Mutating a minibinder against an ABM domain-containing protein

The target is an ABM domain-containing protein from leotiomyceta, or possibly one domain of it: MSTEIINQVAILSPKPERREELVAQLASITRQVQENEPETLVYYAFFTVHTNEIIIVERYLNQAALERHRAAPYFQELIKRAPALLAKPLELKSGSQLLGGSAQVNRL

The starting design is a 68-residue minibinder: SDELEREAEELEAELLRAIPRLRNPALARPFRKLVRENREEMKVSPIEDGITALEWYIATAEQIIALQ

Computed backbone of the complex, before any changes:
């Protein structure tokens, strides 16, 4: 039986004048993921260095966990607000981890 | 204008037709809610903004469908 772990990245390109607003909304979403989604294993965001994008790195226990995240009201609210916050539609890329494709370092 | 209203209706229909293609049945009600709320917003805001929003909602639905 293969693993059902799902990895996803979301790529968001904020409008310059809405950047802080998007960051605040993503912080709210992250809190709600922590509170409501015990099967979402990883959920954090970072700015790209040169392309003015925000990458959300996501990991779900299985397909059902991903589907619950996509149906969550705070994800749907992001979809609703995206035309006002983003310069282009959000991009989603998802897939399974490569065999042997991770290192986990648990130091100190 | 009548042309913009017809374009909005065509885009609403396009999004509604995409909904059954979403394998996750929990997405049907949220996407229908987006259509409904956008329709109400167009009563009090420029219709062009509602057309743009529909284009973006369609793009999101199609990305989710493509990832299935």
């Amino acid at each position: 039986m293969s693993t059902e772990i799902i990895n996803q990245v979301a790529i968001l390109s904020p409008k310059p004048e809405r950047r802080e607003e998007l960051v605040a909304q993503l912080a709210s979403i992250t809190r709600q993921v922590q509170e409501n989604e015990p099967e979402t294993l990883v959920y954090y965001a970072f700015f790209t260095v040169h392309t003015n994008e925000i990458i959300i790195v996501e990991r779900y226990l299985n397909q059902a966990a991903l589907e619950r995240h996509r149906a969550a009201p705070y994800f749907q609210e992001l979809i609703k607000r995206a035309p006002a916050l983003l310069a282009k539609p959000l991009e989603l890329k998802s897939g399974s981890q490569l065999l042997g494709g991770s290192a986990q370092v648990n130091r100190l | 204008s009548d042309e913009l209203e017809r374009e909005a209706e065509e885009l609403e229909a396009e999004l509604l037709r995409a909904i059954p293609r979403l394998r996750n049945p929990a997405l049907a009600r949220p996407f229908r809610k987006l259509v409904r709320e956008n329709r109400e917003e167009m009563k009090v805001s420029p219709i062009e903004d509602g057309i743009t929003a529909l284009e973006w909602y369609i793009a999101t639905a199609e990305q989710i469908i493509a990832l299935q």

All structures and binding effects here are predicted by computer, and none has been measured.

1. The binder's Ala26, in helix 2, only grazes the target's Ala71. Does mutating alanine 26 to tryptophan predict a stronger binder, a weaker binder, or no change? Essentially no change. Trp26 rests against Ala71, but covering such a small side chain probably adds little. The starting design remains the incumbent, the best so far and the base for the next mutant.

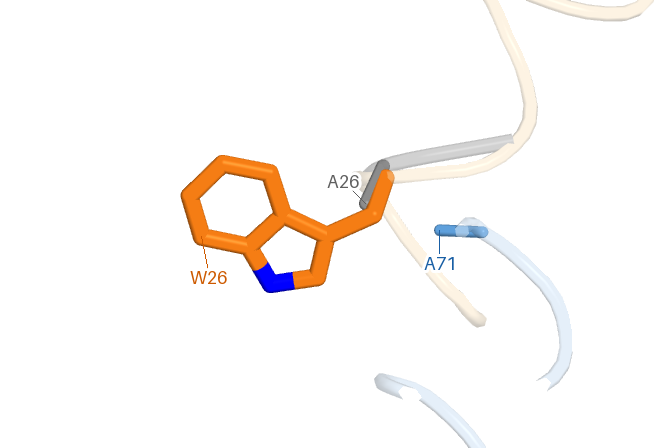
Alanine 26 to tryptophan beside the target's Ala71, with the old side chain gray, the new one orange and the target blue. Each close-up shows one of several predicted models, with close polar atoms joined by dashes; the text follows the consensus of the predictions, so the two can differ.

2. Trp56, in the binder's helix 3, lies across the target's Ala82, Pro83, Leu86, Ala87, Lys88 and Pro89. With tryptophan 56 to aspartate, is predicted binding tightened or loosened? Loosened greatly, by the look of it. Asp56 keeps only the prolines, though the binder's Leu67 picks up the target's Ser94. A negative charge is probably costly against this largely nonpolar patch. The incumbent stays.

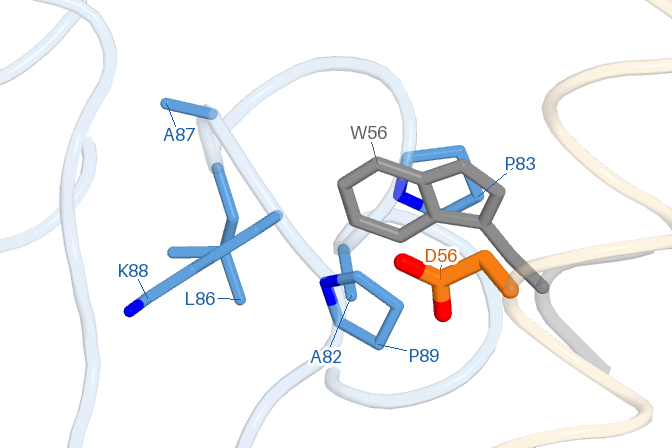
Tryptophan 56 to aspartate, with the target's Ala82, Pro83 and Leu86 through Pro89.

3. The binder's Lys33, in helix 2, has no lasting contact with the target. Is the computed effect of lysine 33 to arginine on affinity enhancing, neutral or detrimental? Neutral. Arginine finds no regular partner either, so the mutation seems merely to exchange one positive side chain for another. Lysine is kept.

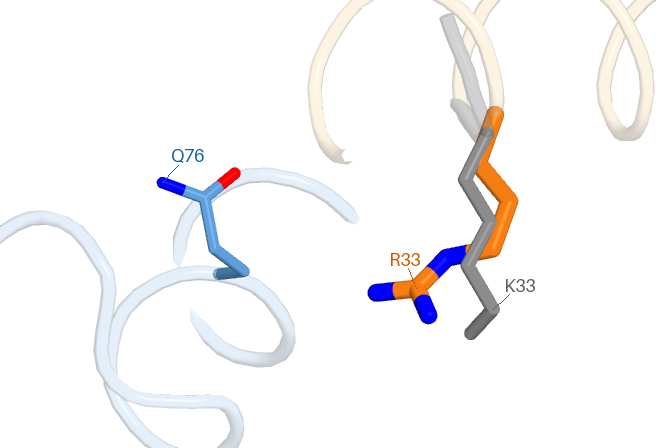
Lysine 33 to arginine, with the target's Gln76.

4. Phe31, also in the binder's helix 2, brushes the target's Ile79. If the phenylalanine 31 to proline mutant were made, would it lose grip? Yes, its grip is predicted to loosen sharply, and the mutant cannot be placed on the target with confidence. Proline lacks the backbone hydrogen that a helix needs, and losing the ring may also undermine the binder's own packing. Phe31 stays.

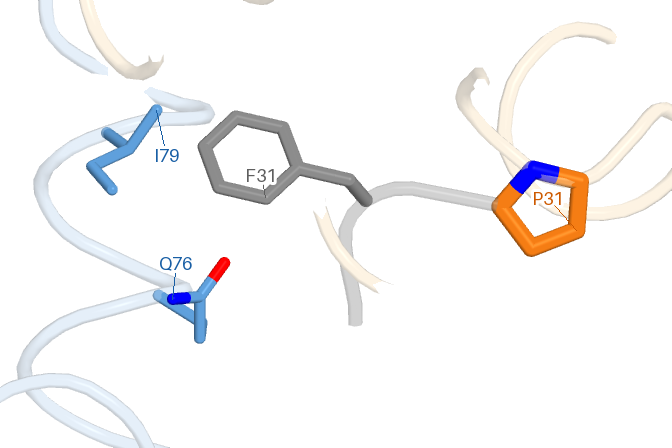
Phenylalanine 31 to proline, laid onto the incumbent's pose, with the target's Gln76 and Ile79.

5. The binder's Tyr57, in helix 3, sits against the target's Ile79, Lys80 and Pro83 and hydrogen bonds to the Lys80 backbone. If we mutate tyrosine 57 to methionine, does predicted binding go down? Yes, it drops. Met57 only skims Ile79, and new contacts from the binder's Leu34 and Leu67, to the target's Ile79 and Ser94 respectively, do not compensate. Both ring and hydroxyl are probably missed, and tyrosine is retained.

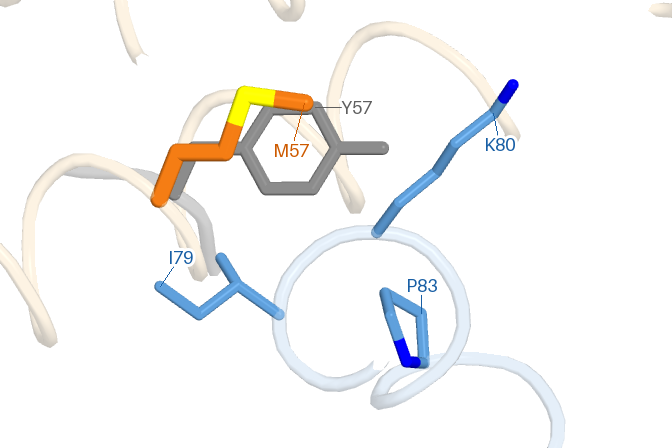
Tyrosine 57 to methionine, with the target's Ile79, Lys80 and Pro83.

6. Gln63, in the binder's helix 3, hydrogen bonds to the target's backbone at Leu90 and Leu92 and touches Glu91. Is glutamine 63 to asparagine a gain or a loss for modelled binding? Seemingly a wash. The shorter amide gives up the Leu90 bond and the Glu91 contact, but still bonds to Leu92 and now nestles against it, which may even things out. The incumbent stands.

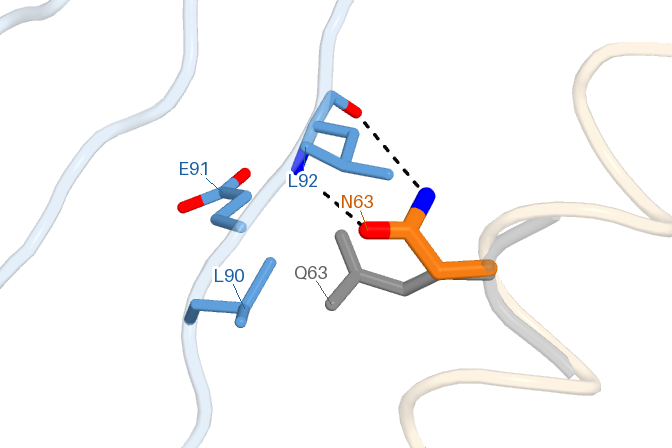
Glutamine 63 to asparagine, with the target's Leu90, Glu91 and Leu92.

7. Near the end of helix 3, the binder's Leu67 leans on Leu92 in a target strand. Where does leucine 67 to phenylalanine belong: stronger binder, weaker binder, or no change? Weaker binder, the prediction says. The ring meets the target's Ser94 instead of Leu92, plausibly a poor trade of a nonpolar partner for a polar one. The mutation is dropped.

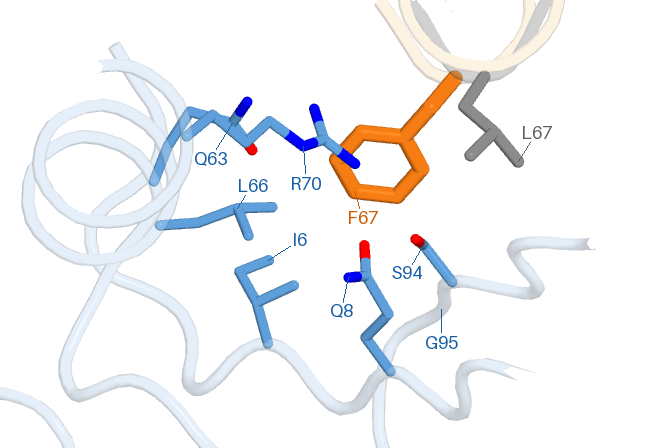
Leucine 67 to phenylalanine, with target residues including Gln8, Arg70 and Ser94.

8. The binder's Trp56 still covers the target's Ala82, Pro83 and Leu86 through Pro89. Does tryptophan 56 to glutamine tighten or loosen computed binding? Seemingly neither. Gln56 touches just the prolines, and the binder's Leu67 gains the target's Ser94. Aspartate makes the same contacts and fares far worse, which suggests that its charge hurts more than the loss of the ring. The incumbent is unchanged.

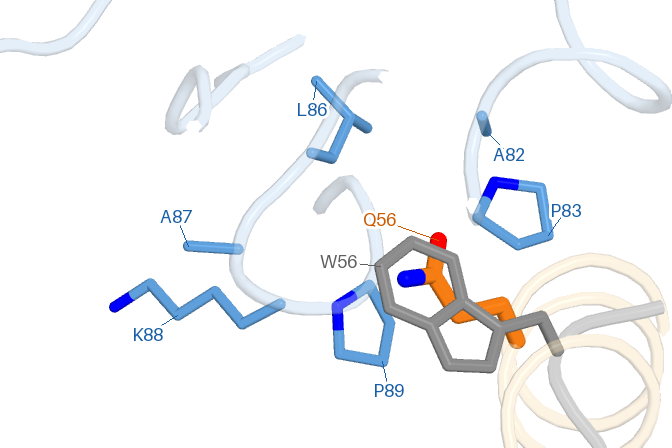
Tryptophan 56 to glutamine, with the target's Ala82, Pro83 and Leu86 through Pro89.

9. The binder's Leu67 makes its nonpolar contact with the target's Leu92. Would you class leucine 67 to glutamine as enhancing, neutral or detrimental for predicted affinity? Enhancing. Gln67 hydrogen bonds to the target's Arg70 and Ser94 and to the Leu92 backbone. An amide can both donate and accept hydrogen bonds, which likely suits these polar groups. This mutant becomes the incumbent.

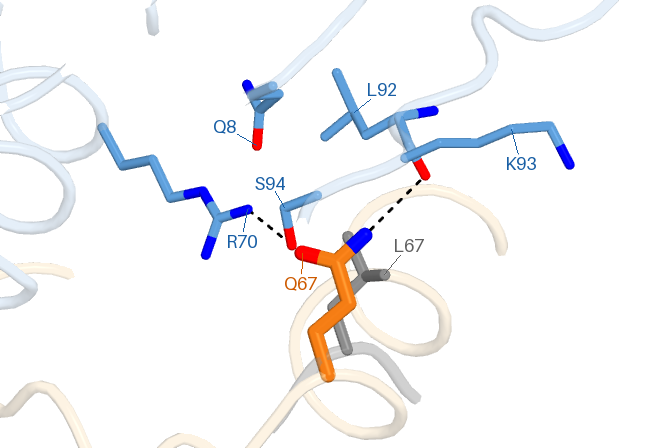
Leucine 67 to glutamine, with the target's Gln8, Arg70 and Leu92 through Ser94.

10. In helix 2, the binder's Leu34 rests on the target's Lys80. Would the leucine 34 to methionine mutant lose grip? Yes, its grip is expected to loosen. Met34 reaches the target's Gln76 and Ile79 as well as Lys80, while the binder's Leu27 loses the target's Ala71. These contacts do not clearly explain the decline. Leu34 stays.

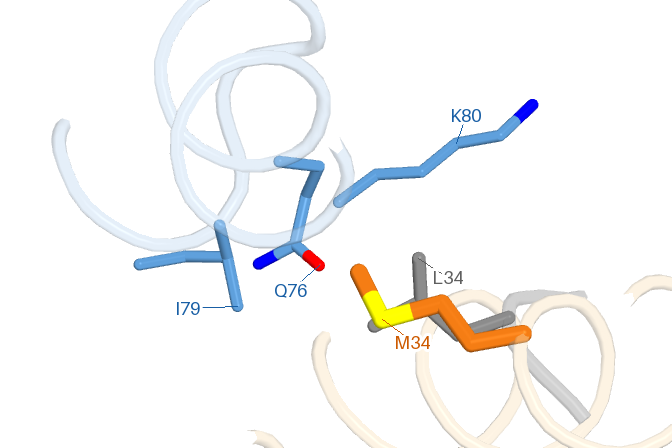
Leucine 34 to methionine, with the target's Gln76, Ile79 and Lys80.

11. The binder's Pro30, in helix 2, touches Gln76 on a target helix. So if we introduce proline 30 to leucine, does binding go down? No, it is predicted to go up. Leu30 spans Gln76 and Ile79, and the extra nonpolar contact, perhaps with a more regular helix, may be the reason. The binder's Asn24 gains a hydrogen bond to the target's Glu67, and its Ala26 settles on the target's Ala71 and bonds through its backbone to Gln76. Meanwhile, the binder's Leu27, Tyr57 and Gln67 let go of the target's Ala71, Ile79 and Ser94, respectively. Leu30 joins Gln67 in the incumbent.

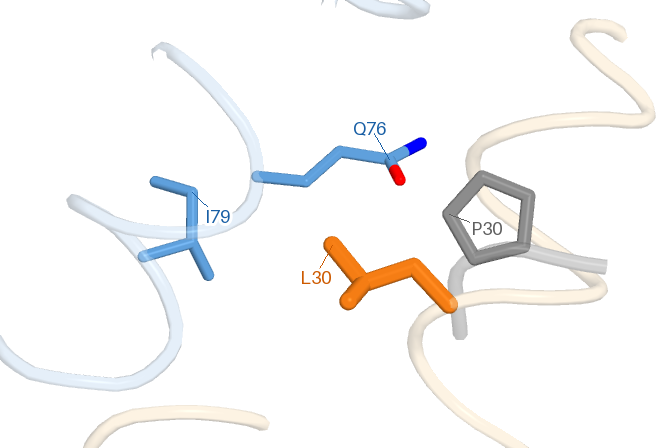
Proline 30 to leucine, with the target's Gln76 and Ile79.

12. The binder's Gln67 now hydrogen bonds to the target's Arg70 and the Leu92 backbone. Is glutamine 67 to tyrosine a gain or a loss for predicted binding? Seemingly a loss. Tyr67 keeps the backbone bond and lies along Leu92, Lys93 and Ser94, and the binder's Leu27 gains the target's Phe75. The Arg70 bond disappears, which may outweigh the added packing in this design. Glutamine is kept.

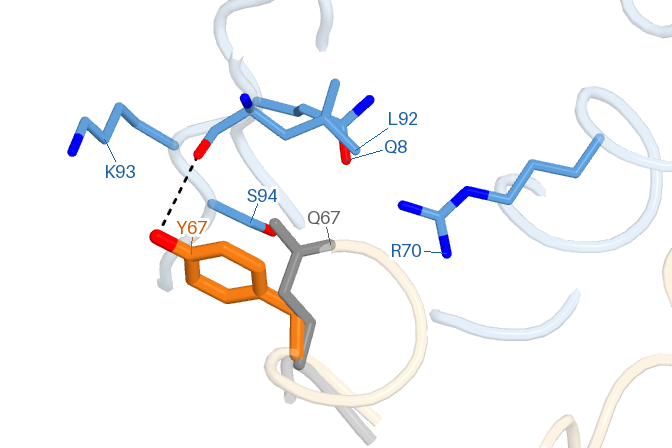
Glutamine 67 to tyrosine, with the target's Gln8, Arg70 and Leu92 through Ser94.

13. Ile64, in the binder's helix 3, presses against the target's Arg70. Does isoleucine 64 to arginine give a stronger binder, a weaker binder, or no change? A much weaker binder, as computed. No reliable arrangement of the complex emerges, so the cause is uncertain, but a positive charge placed beside Arg70 would likely be repelled. The incumbent holds.

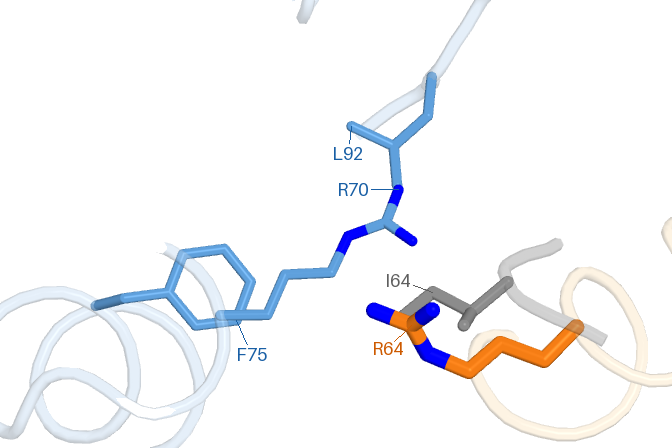
Isoleucine 64 to arginine, laid onto the incumbent's pose, with the target's Arg70, Phe75 and Leu92.

14. The binder's Gln63 bridges the target's backbone at Leu90 and Leu92 while touching Glu91. With glutamine 63 to arginine, is modelled binding tightened or loosened? Loosened, it appears. Arg63 bonds to the Leu90 backbone and lies against Leu90 and Glu91, but loses the bond to Leu92, which the binder's Gln67 now leans on. Arginine may fit this stretch of backbone less well than an amide does. Gln63 remains.

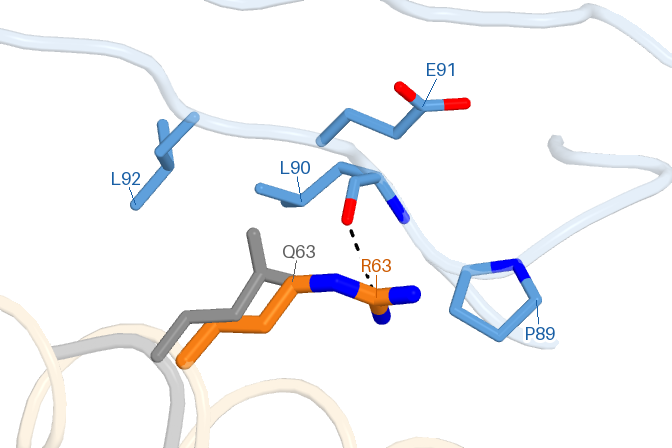
Glutamine 63 to arginine, with the target's Pro89 through Leu92.

15. The binder's Ala26 now touches the target's Ala71 and bonds through its own backbone to the target's Gln76. Is alanine 26 to glycine enhancing, neutral or detrimental for expected affinity? Detrimental. The backbone bond survives, but the Ala71 contact goes with the methyl group. That loss, or glycine's tendency to loosen helices, could account for the result. Alanine stays.

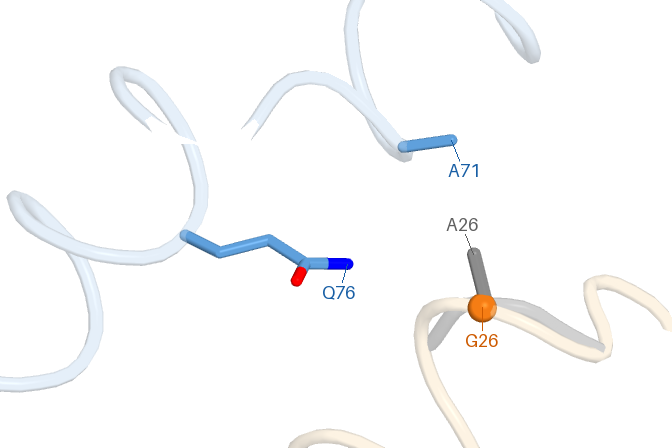
Alanine 26 to glycine, with the target's Ala71 and Gln76.

16. In the incumbent, Trp56 contacts the target's Ala82, Pro83, Lys88 and Pro89. If the tryptophan 56 to histidine mutant were made, would it lose grip? No, its predicted grip tightens greatly. His56 sits against Pro83, Leu86, Lys88 and Pro89. Elsewhere, the binder's Thr60 leaves the target's Ile79, and its Gln67 loses the bond to the target's Leu92 backbone. A compact, mostly neutral ring may fit this patch better, though the contacts do not explain so large a gain. His56 is carried forward.

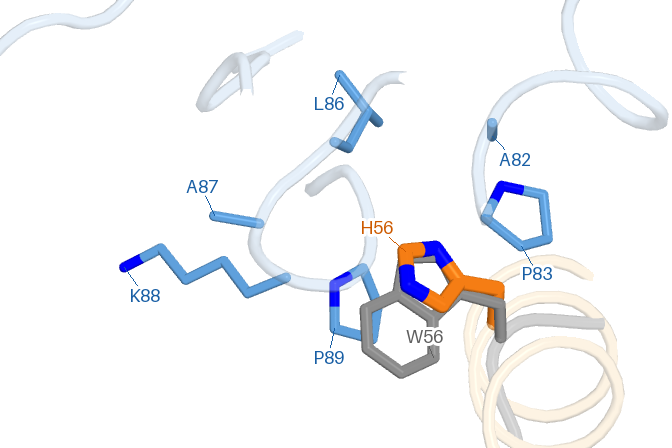
Tryptophan 56 to histidine, with the target's Ala82, Pro83 and Leu86 through Pro89.

17. With His56 in place, the binder's Gln67 hydrogen bonds to the target's Arg70 and Ser94. If we introduce glutamine 67 to tyrosine now, does computed binding go down? No, it holds about steady. Tyr67 lies against the target's Lys93 and Ser94 and bonds to the Ser94 backbone, perhaps offsetting the lost bonds. The cost of this mutation seems to depend on the rest of the design. The incumbent keeps glutamine.

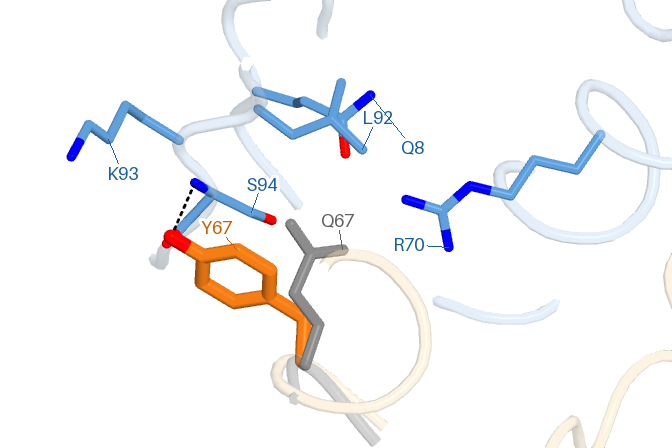
Glutamine 67 to tyrosine, with the target's Gln8, Arg70 and Leu92 through Ser94.

18. Gly50, in the binder's helix 3, makes no consistent contact with the target. Is glycine 50 to alanine a gain or a loss for predicted binding? Seemingly neither. Ala50 does not engage the target either, which probably explains why. The binder's Thr60 regains the target's Ile79, while its Asn24 stops resting against the target's Glu67. The mutation is not adopted.

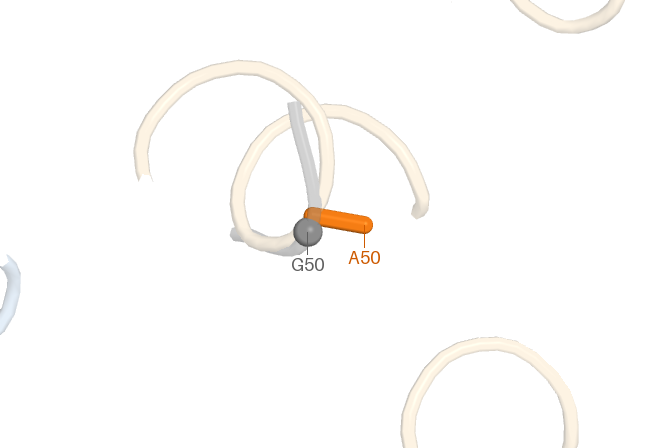
Glycine 50 to alanine, with no target residue near enough to draw.

The best design overall is mutant 16, which combines leucine 67 to glutamine, proline 30 to leucine and tryptophan 56 to histidine. It is predicted to bind far better than the starting design, and its interface is modelled with confidence.

Its sequence is: SDELEREAEELEAELLRAIPRLRNPALARLFRKLVRENREEMKVSPIEDGITALEHYIATAEQIIAQQ

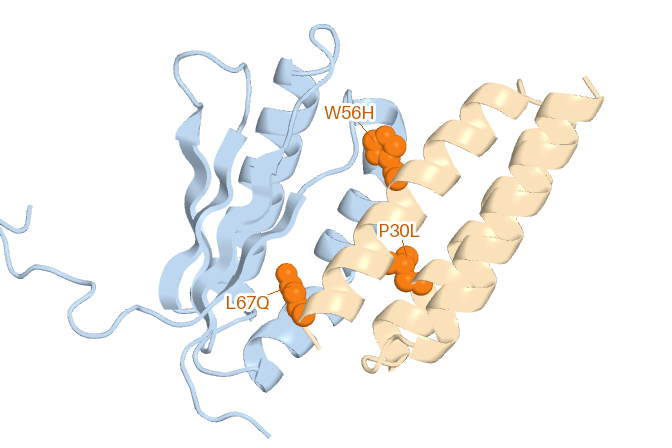
The final complex, with the target pale blue, the binder pale orange and the side chains that differ from the start as orange spheres.

What does this target want from a binder? Along the target's helical surface from Arg70 to Pro83, the predictions favor mostly nonpolar side chains: leucine at binder position 30 against Gln76 and Ile79, tyrosine at 57 against Ile79 and Pro83 with a bond to the Lys80 backbone, and isoleucine at 64 against Arg70. They prefer alanine to glycine at 26 and leucine to methionine at 34. The binder's Asn24 hydrogen bonds to the target's Glu67, and its Glu37 forms a salt bridge with the target's Lys80, but no mutant tests either.

At the target's Pro83 and the loop through Pro89, the predictions favor histidine at binder position 56, well ahead of tryptophan, for which glutamine is a roughly even swap. Along the following strand they favor hydrogen bonding: an amide at binder position 63 that reaches the target's Leu92 backbone, and glutamine at 67 for the target's Arg70 and Ser94, with tyrosine matching it only once His56 is present.

The predictions count most heavily against aspartate at binder position 56, arginine at 64 and proline in place of Phe31. They also disfavor methionine at 57, arginine at 63 and phenylalanine at 67. Touching more of the target does not by itself improve predicted binding, and matching the chemistry of each patch appears to matter more.